# Swapping side chains on a minibinder for a NUDIX protein

The target is a NUDIX domain-containing protein.

Target sequence: MQSLRQAVSVIVHDEKIGGIATIHYAAASWSEGPAWTIPGGKVEEGERLDEAAARELFEETGLVVVAEDLRLVHTIQVREGWDGLGPFLLSVFATTSWTGTLTNTEPDKHLAVVWSDAAALPRPMFPTSHQALASYLNGGRGFSTHGWDADVDPRALVGA

Starting binder sequence: DDDDDEAEFIAHRLAGGNLSADELRDAIARLLELLQRSAESGKHSSKRIRRRLRLLAEAKRQLRRAQ

Structure prediction before any mutation:
Amino acid sequence: MQSLRQAVSVIVHDEKIGGIATIHYAAASWSEGPAWTIPGGKVEEGERLDEAAARELFEETGLVVVAEDLRLVHTIQVREGWDGLGPFLLSVFATTSWTGTLTNTEPDKHLAVVWSDAAALPRPMFPTSHQALASYLNGGRGFSTHGWDADVDPRALVGA
Amino acid sequence: DDDDDEAEFIAHRLAGGNLSADELRDAIARLLELLQRSAESGKHSSKRIRRRLRLLAEAKRQLRRAQ
Repeated sequence: MQSLRQAVSVIVHDEKIGGIATIHYAAASWSEGPAWTIPGGKVEEGERLDEAAARELFEETGLVVVAEDLRLVHTIQVREGWDGLGPFLLSVFATTSWTGTLTNTEPDKHLAVVWSDAAALPRPMFPTSHQALASYLNGGRGFSTHGWDADVDPRALVGA
Repeated sequence: DDDDDEAEFIAHRLAGGNLSADELRDAIARLLELLQRSAESGKHSSKRIRRRLRLLAEAKRQLRRAQ
């Protein structure tokens, strides 16, 4: 039996300024250039999904949340992802509460970590982050798929 | 002398289950400081961060019960 591959990401939403915590991810060997995303990463062994989300948020931005205060807002069934690997489930959490100041904690990997305008999200963006943000901000159904449409390149960035 | 010793001291106190609301607020504040120092130094392990976040969650749970 193969283990279920799982990843998480976190929408941190500052409603007072209309901001979303975003990361400008530096170019990697599998992308055409830098792209915007939200904090996230792979779930580790022995770790709940909400714990992984809180941990990745802290590791990448310095923001602290308690895992139990995160709300699951979107799930993406990924058949083939932006990294060329799949399948996996991506669970997207959200919070409007945190402690700390948004900080670029991994400057070797991330060009910037900033509050982005929720009404004008930065481009280009990883497609799964864009799907989750669009659903969260616009009242979507909380579920989407990625890499299932043969006519769509699963690595194509939104707004590139 | 190190932040791991302080975190484990807080863990021991939380395990006793007898902290007042004020003591729990203090424990929460200290755990946040330990996390902030880790973020500023850039030195962190996933295991250490997970441990401290779990302690923070436990302290907040106890505080909710105490109020």

Every structure here, and every call on whether a swap helps binding, hurts it or leaves it alone, comes from computation rather than measurement.

## 1. What do Asp2→Pro, Leu32→His, Ser46→Lys and Ile49→Val do to the binder?

Leu32, on the binder's second helix, rests against target Val64 and Thr99. On its third helix, Ser46 hydrogen-bonds to target Glu44, and Ile49 lies against target Phe58 and Glu59. Binder Asp2 has no lasting contact.

Together the swaps are predicted to destabilize the complex, so the starting sequence remains the working design. His32 hydrogen-bonds to target Thr99 but leaves Val64, while Val49 touches target Arg55 and Phe58. Lys46 forms a salt bridge with target Glu59 yet sits near the positive Arg55, and binder Arg50 loses its bridge to target Glu44. Lost hydrophobic contact and crowded positive charges may outweigh the new bonds.

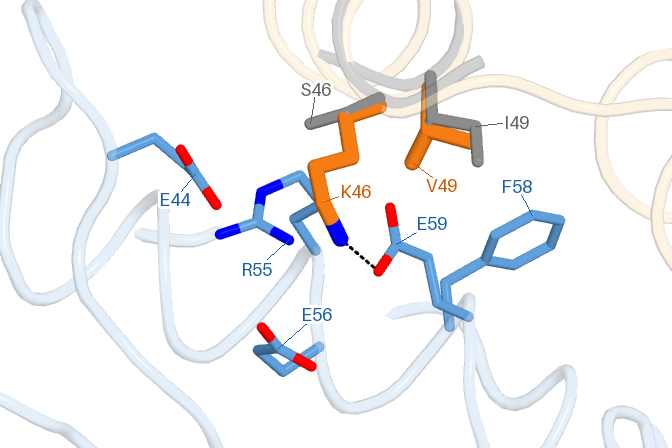
Binder swaps Ser46→Lys and Ile49→Val near target Glu44, Arg55, Phe58 and Glu59, with old side chains gray, new ones orange and target residues blue. In every panel, a dashed line is a polar contact in that particular model; a bond that most other predictions lack is treated as absent in the text.

## 2. How does the binder respond to Arg52→Ile and Leu53→Phe?

Both positions are on the third helix. Arg52 has no regular partner, whereas Leu53 nestles against target Ala54 and Arg55.

The modelled interaction gets much weaker, and the binder can no longer be placed reliably on the target. One plausible cause is that a broad, rigid ring fits poorly where leucine sat.

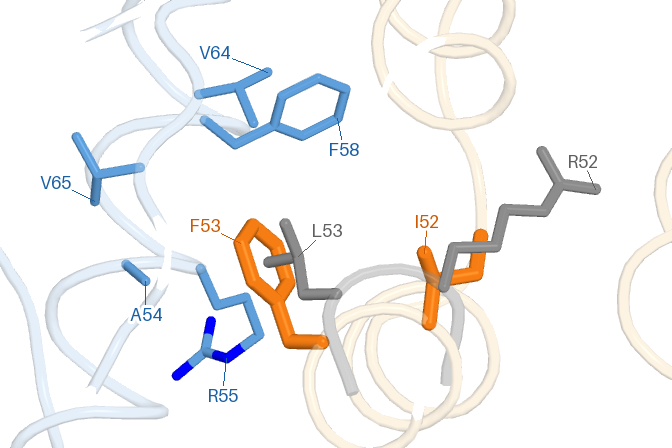
Binder swaps Leu53→Phe and Arg52→Ile, with target Ala54, Arg55, Phe58 and Val64.

## 3. What about Leu56→Lys with Arg61→Gln?

Farther along the same binder helix, Leu56 touches target Val66, and Arg61 forms a salt bridge with target Glu68.

This pair is predicted to destabilize the complex severely, leaving no trustworthy arrangement to inspect. Lysine brings charge to a hydrophobic contact, and glutamine removes charge opposite an acid. Either could contribute.

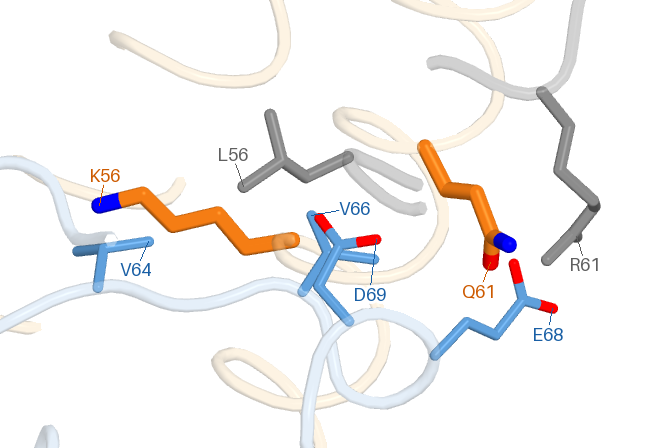
Binder swaps Leu56→Lys and Arg61→Gln overlaid on the working design's pose, beside target Val66 and Glu68.

## 4. What happens when Leu53→Phe comes with Arg54→Tyr?

Binder Leu53 sits against target Ala54 and Arg55. Its neighbor Arg54 hydrogen-bonds to the backbone of target Gly46 and pairs with target Glu51.

The result is a far weaker modelled interaction, with no dependable binding geometry. Tyrosine cannot replace arginine's charge, and adjacent aromatic rings may be hard to accommodate. Sharing Phe53 with round 2 makes that swap a suspect.

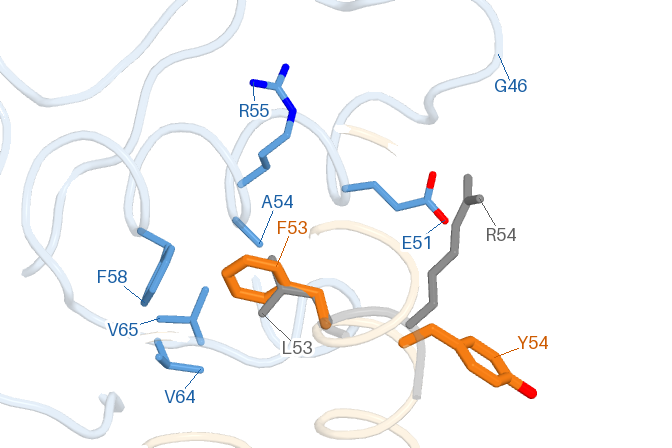
Binder swaps Leu53→Phe and Arg54→Tyr among target Gly46, Glu51, Ala54 and Arg55.

## 5. Where do Ser46→Thr and Ile49→Lys lead?

Binder Ser46 supplies a hydrogen bond to target Glu44, while binder Ile49 leans on target Phe58 and Glu59.

The swaps are predicted to destabilize the complex greatly, and the binder's placement becomes uncertain. Threonine keeps a hydroxyl but adds a branch that may not fit, while lysine might bring its charge too near target Arg55.

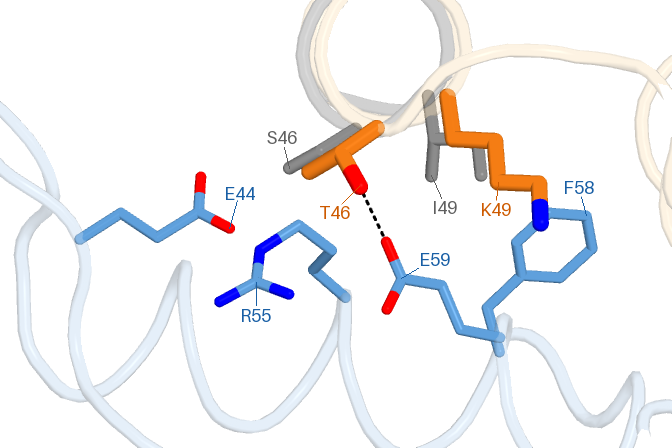
Binder swaps Ser46→Thr and Ile49→Lys, with target Glu44, Arg55, Phe58 and Glu59.

## 6. How do Ser46→Glu and Arg54→Lys fare?

Both binder residues face acids: Ser46 bonds to target Glu44, and Arg54 to target Glu51 as well as the Gly46 backbone.

The modelled interaction weakens sharply, and no convincing pose emerges. Since lysine preserves the charge at position 54, the likelier culprit is Glu46, which would put a negative charge beside the target's glutamates.

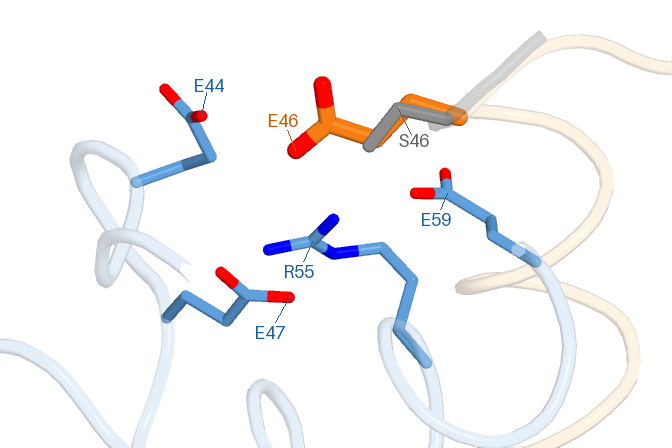
Binder swap Ser46→Glu near target Glu44, Glu47, Arg55 and Glu59.

## 7. What follows from His44→Asp, Arg50→Trp, Leu53→Asp and Arg54→Lys?

His44, in a binder loop, grazes target Glu59. Binder Arg50 bridges to target Glu44 and Glu47, despite lying near target Arg55. Binder Leu53 meets target Ala54 and Arg55, and binder Arg54 holds target Gly46 and Glu51.

A large destabilization is predicted, with the binder's position left unresolved. Removing an arginine and adding aspartates probably suits this acidic surface badly, and leucine's hydrophobic side chain disappears too.

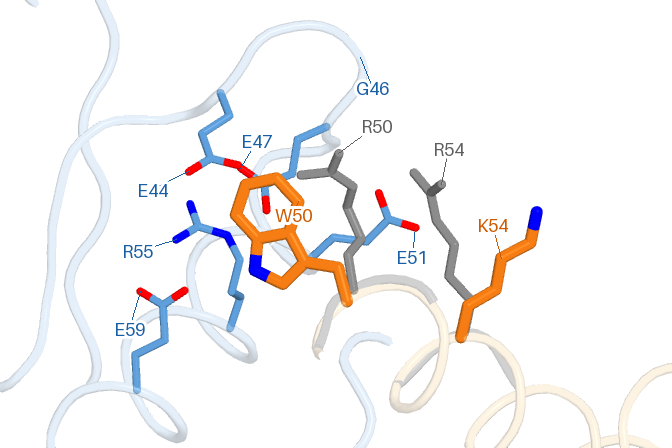
Binder swaps Arg50→Trp and Arg54→Lys superimposed on the working design's pose, with target Glu44, Gly46, Glu47 and Glu51.

## 8. What is the effect of Leu24→Ala, Leu32→Gln, Ile49→Ser and Lys60→Val?

Binder Leu24 makes no sustained target contact. Leu32 covers target Val64 and Thr99, Ile49 meets target Phe58 and Glu59, and Lys60 lies along target Val66.

Here the modelled interaction becomes much weaker, without a reliable structure to explain why. Polar glutamine may be a poor partner for target Val64, or trimming Leu24 may loosen the binder's own fold, but no single swap can be blamed.

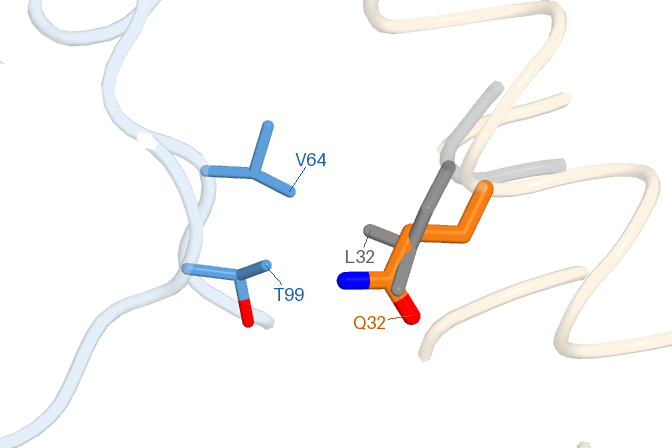
Binder swap Leu32→Gln mapped onto the working design's pose, next to target Val64 and Thr99.

## 9. What if Ser46→Arg and Arg54→Ser trade the two side chains?

In the working design, still the starting sequence, Ser46 bonds to target Glu44, and Arg54 to target Gly46 and Glu51.

The exchange is predicted to destabilize the complex. Arg46 forms salt bridges with target Glu44, Glu56 and Glu59 but also presses against target Arg55, while Ser54 has no lasting partner. The new bridges apparently cannot make up for that repulsion and the bonds surrendered at position 54.

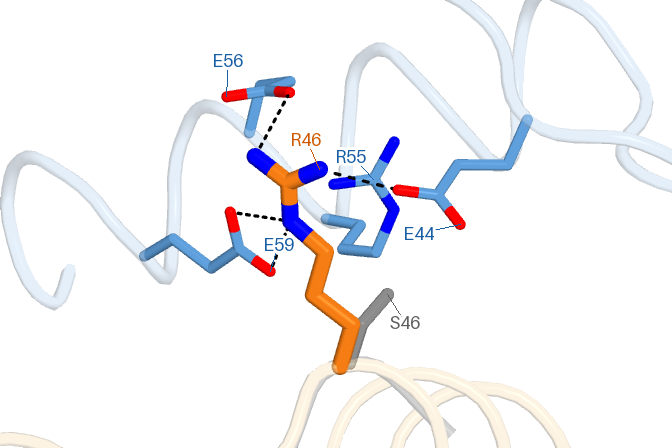
Binder swap Ser46→Arg, with target Glu44, Arg55, Glu56 and Glu59.

## 10. How do Leu35→Ile, Ile49→Phe, Leu53→Tyr and Arg61→Asn play out?

Leu35, on the binder's second helix, contacts target Phe58 and Val64. Ile49 touches target Phe58 and Glu59, Leu53 meets target Ala54 and Arg55, and Arg61 pairs with target Glu68.

The modelled interaction gets far weaker, and no credible placement remains. New rings a helical turn apart could crowd the area around target Phe58, and neutral asparagine cannot keep the salt bridge.

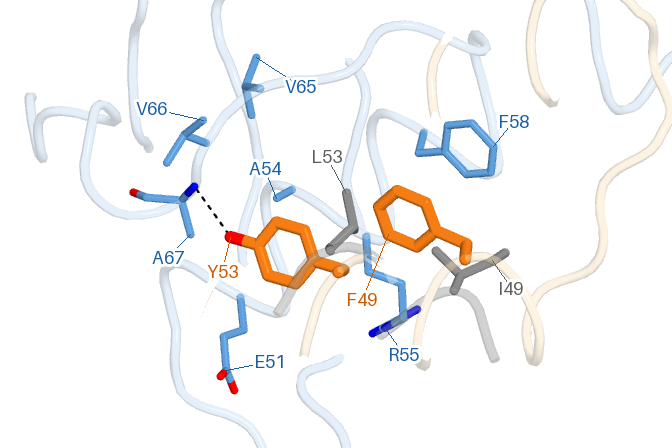
Binder swaps Leu53→Tyr and Ile49→Phe near target Ala54, Arg55 and Phe58.

## 11. What comes of Gly16→Ala, Arg30→Gln, Ala39→Val and Lys60→Ile?

Binder Gly16 and Arg30, in the first and second helices, have no regular target partners. Ala39, also in the second helix, touches target Phe58, and Lys60 rests on target Val66.

This set is predicted to stabilize the complex, and all four swaps enter the working design. Val39 stays against target Phe58, while Ile60 only brushes target Val66. Binder Arg64 gains a salt bridge to target Asp69, though binder Leu56 leaves target Val66. A larger hydrophobic group beside the ring and the new bridge may both help, as may alanine's preference for helices.

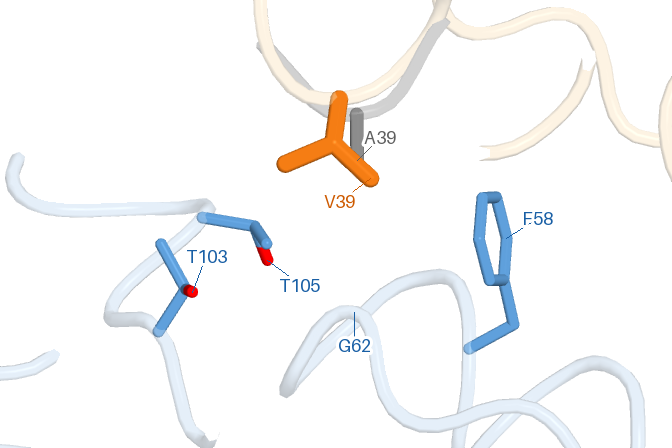
Binder swap Ala39→Val, with target Phe58, Gly62, Thr103 and Thr105.

## 12. How does the working design take Leu35→Ile and Arg54→His?

Binder Leu35 lies against target Phe58 and Val64, and binder Arg54 reaches target Gly46 and Glu51.

The pair is predicted to destabilize the complex heavily, leaving its geometry in doubt. Isoleucine branches nearer the backbone than leucine and may fit the hydrophobic patch less well. Histidine, shorter than arginine and mostly neutral, is unlikely to preserve the salt bridge.

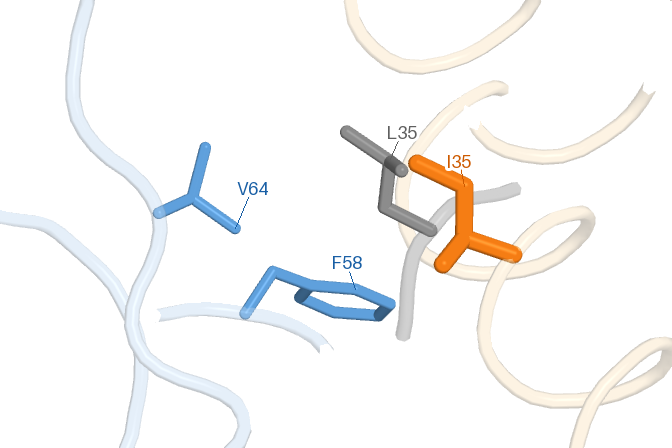
Binder swap Leu35→Ile beside target Phe58 and Val64.

## 13. What do Leu32→Met, His44→Lys, Arg50→Asn and Ala57→Asp bring?

Binder Leu32 contacts target Val64 and Thr99, and Arg50 pairs with target Glu44 and Glu47. The other two make only glancing contact: binder His44 with target Glu59, and binder Ala57 with target Val66 and Glu68.

A much weaker modelled interaction follows, with no well-defined pose. Charge is a reasonable guess at the cause, since Asn50 cannot form salt bridges and Asp57 would sit near target Glu68.

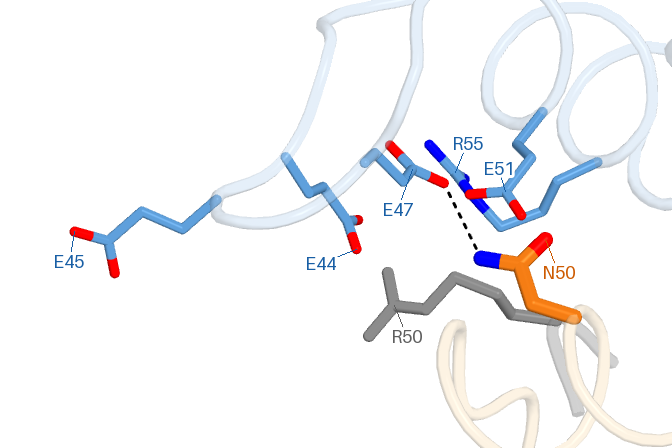
Binder swap Arg50→Asn among target Glu44, Glu45, Glu47 and Arg55.

## 14. What happens with Arg54→Lys and Arg61→Lys?

Binder Arg54 engages target Glu51 and the Gly46 backbone, while binder Arg61 bridges to target Glu68.

The modelled interaction stays about the same, and the working design keeps its arginines. Lys54 retains the bridge to target Glu51, and binder Arg50 picks up the bond to target Gly46, which may compensate. Lys61 has no persistent contact, suggesting that the bridge to target Glu68 is dispensable here.

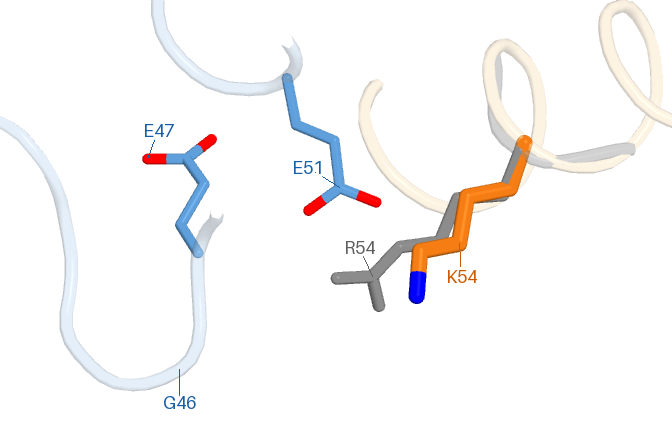
Binder swap Arg54→Lys, with target Gly46, Glu47 and Glu51.

## 15. Where do Ala21→Ile and Ile49→Ser take the design?

Ala21, in the binder's second helix, has no consistent target contact. Binder Ile49 now rests on target Phe58.

The modelled interaction gets stronger, and both swaps are carried forward. Ser49 still touches target Phe58, binder Val39 gains contact with target Thr103, and binder Arg50 bonds to the backbone of target Gly46. A smaller residue at 49 may let its neighbors settle closer, though Ile21 could act through the fold. Ser49 also appears in round 8, where its companions probably account for the loss.

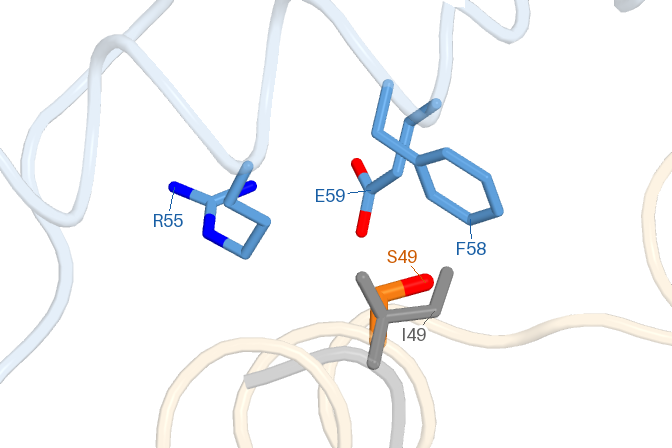
Binder swap Ile49→Ser near target Arg55, Phe58 and Glu59.

## 16. What about Val39→Ile together with Ser49→Asn?

Both binder residues touch target Phe58, and Val39 also meets target Thr103.

These swaps are predicted to stabilize the complex, and they join the working design. Ile39 spans target Phe58, Gly62 and Thr105, while Asn49 stays against the ring and hydrogen-bonds to target Glu59. Elsewhere, binder Ile60 settles onto target Val66, although binder Arg50 loses its bonds to the target backbone. Fuller packing and a polar partner for the glutamate are likely contributors, but their effects cannot be separated.

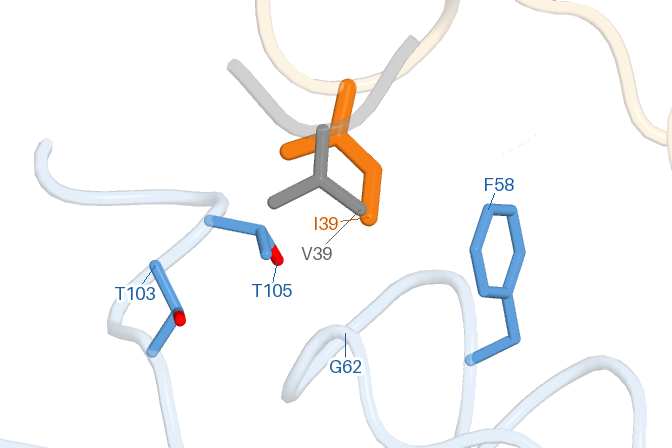
Binder swap Val39→Ile, with target Phe58, Gly62, Thr103 and Thr105.

## 17. How do His12→Tyr, Ile39→Ala, Asn49→Ile and Ile60→Lys compare?

Three of these restore starting residues. Binder Ile39 contacts target Phe58, Gly62 and Thr105, Asn49 engages target Phe58 and Glu59, and Ile60 touches target Val66. His12, in the first helix, has no regular partner.

The modelled interaction weakens greatly. Ala39 reaches only target Phe58, Ile49 touches target Glu59 without a hydrogen bond, and binder Arg64 loses target Asp69. Lys60 still meets target Val66, and Tyr12 gains no contact. This suggests that the residues acquired at 39, 49 and 60 matter as a group.

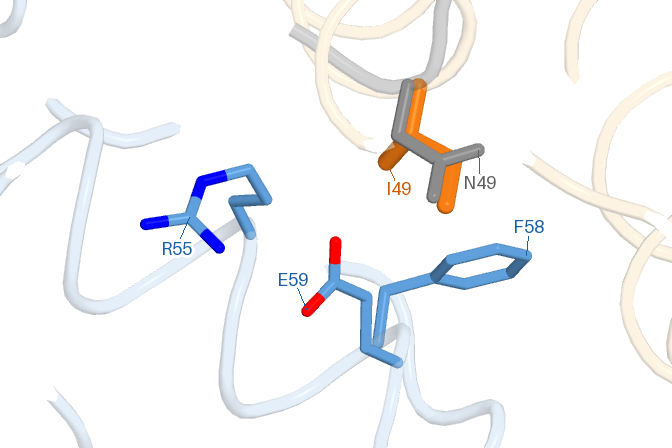
Binder swap Asn49→Ile beside target Arg55, Phe58 and Glu59.

## 18. What results from Leu35→Thr, Ile39→Leu, Ser45→Pro and Ser46→Asp?

Binder Leu35 and Ile39 both contact target Phe58, with Leu35 also covering target Val64. Loop residue Ser45 skims target Glu59, and Ser46 bonds to target Glu44 while touching target Arg55.

The combination is predicted to destabilize the complex substantially, and the binder shifts. Thr35 loses target Val64, Leu39 loses target Gly62, and Pro45 has no partner. Asp46 lands near the like-charged target Glu59, and binder Asn49 lets go of that residue and target Phe58. Repulsion and thinner hydrophobic packing plausibly act together.

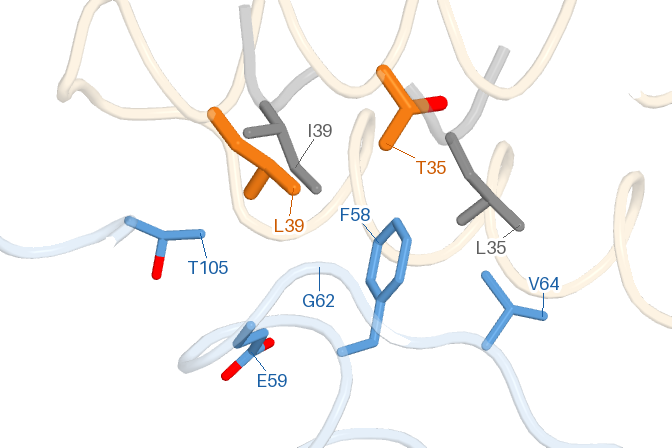
Binder swaps Ile39→Leu and Leu35→Thr, with target Phe58, Gly62, Val64 and Thr105.

## 19. What does Leu53→Phe do alongside Asp1→Ser?

Binder Leu53 now rests against target Arg55. Asp1, at the tip of the binder chain, makes no lasting contact.

The modelled interaction gets far weaker. Ser1 also lacks a partner, so Phe53 is the probable cause. Its ring leaves target Arg55 for Ala54, Phe58 and Val64, while binder Leu32, Ile39 and Asn49 lose target Thr99, Gly62 and Phe58, respectively. The bulky side chain seems to win contacts at its neighbors' expense, consistent with rounds 2, 4 and 10.

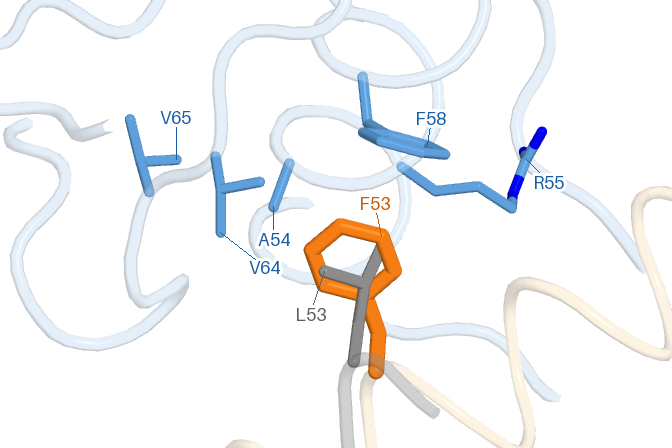
Binder swap Leu53→Phe among target Ala54, Arg55, Phe58 and Val64.

## What this target wants from a binder

The best design overall comes from round 16, with a modelled interaction far stronger than at the start. It carries Gly16→Ala, Ala21→Ile, Arg30→Gln, Ala39→Ile, Ile49→Asn and Lys60→Ile.

Final binder sequence: DDDDDEAEFIAHRLAAGNLSIDELRDAIAQLLELLQRSIESGKHSSKRNRRRLRLLAEAIRQLRRAQ

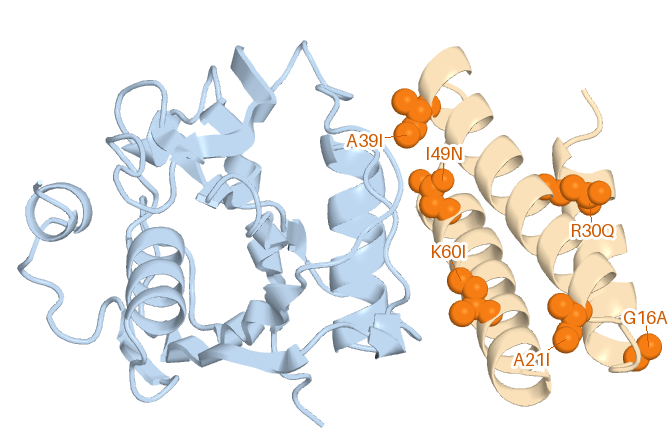
The whole final complex, with the target pale blue, the binder pale orange and side chains that differ from the start as orange spheres.

The predictions favor aliphatic side chains over the target's Phe58, Val64 and Val66: leucine at binder positions 32 and 35, and isoleucine at 39 and 60. They also favor leucine at 53, against target Arg55, and a compact polar residue at 49, where asparagine touches target Phe58 while bonding to Glu59.

Around this patch, they favor positive charge facing the target's acids, with binder Arg50 opposite target Glu44, Arg54 opposite target Glu51 and Arg64 opposite target Asp69. Lysine appears acceptable at binder positions 54 and 61. At 46, small, neutral serine is preferred, as every replacement belongs to a design predicted to bind less well.

Because the swaps come in groups, each preference is an inference. Taken together, the predictions argue against aromatic rings at binder position 53, polar residues at 32 and 35, loss of positive charge at 50 or 54, and new acids facing the target's glutamates.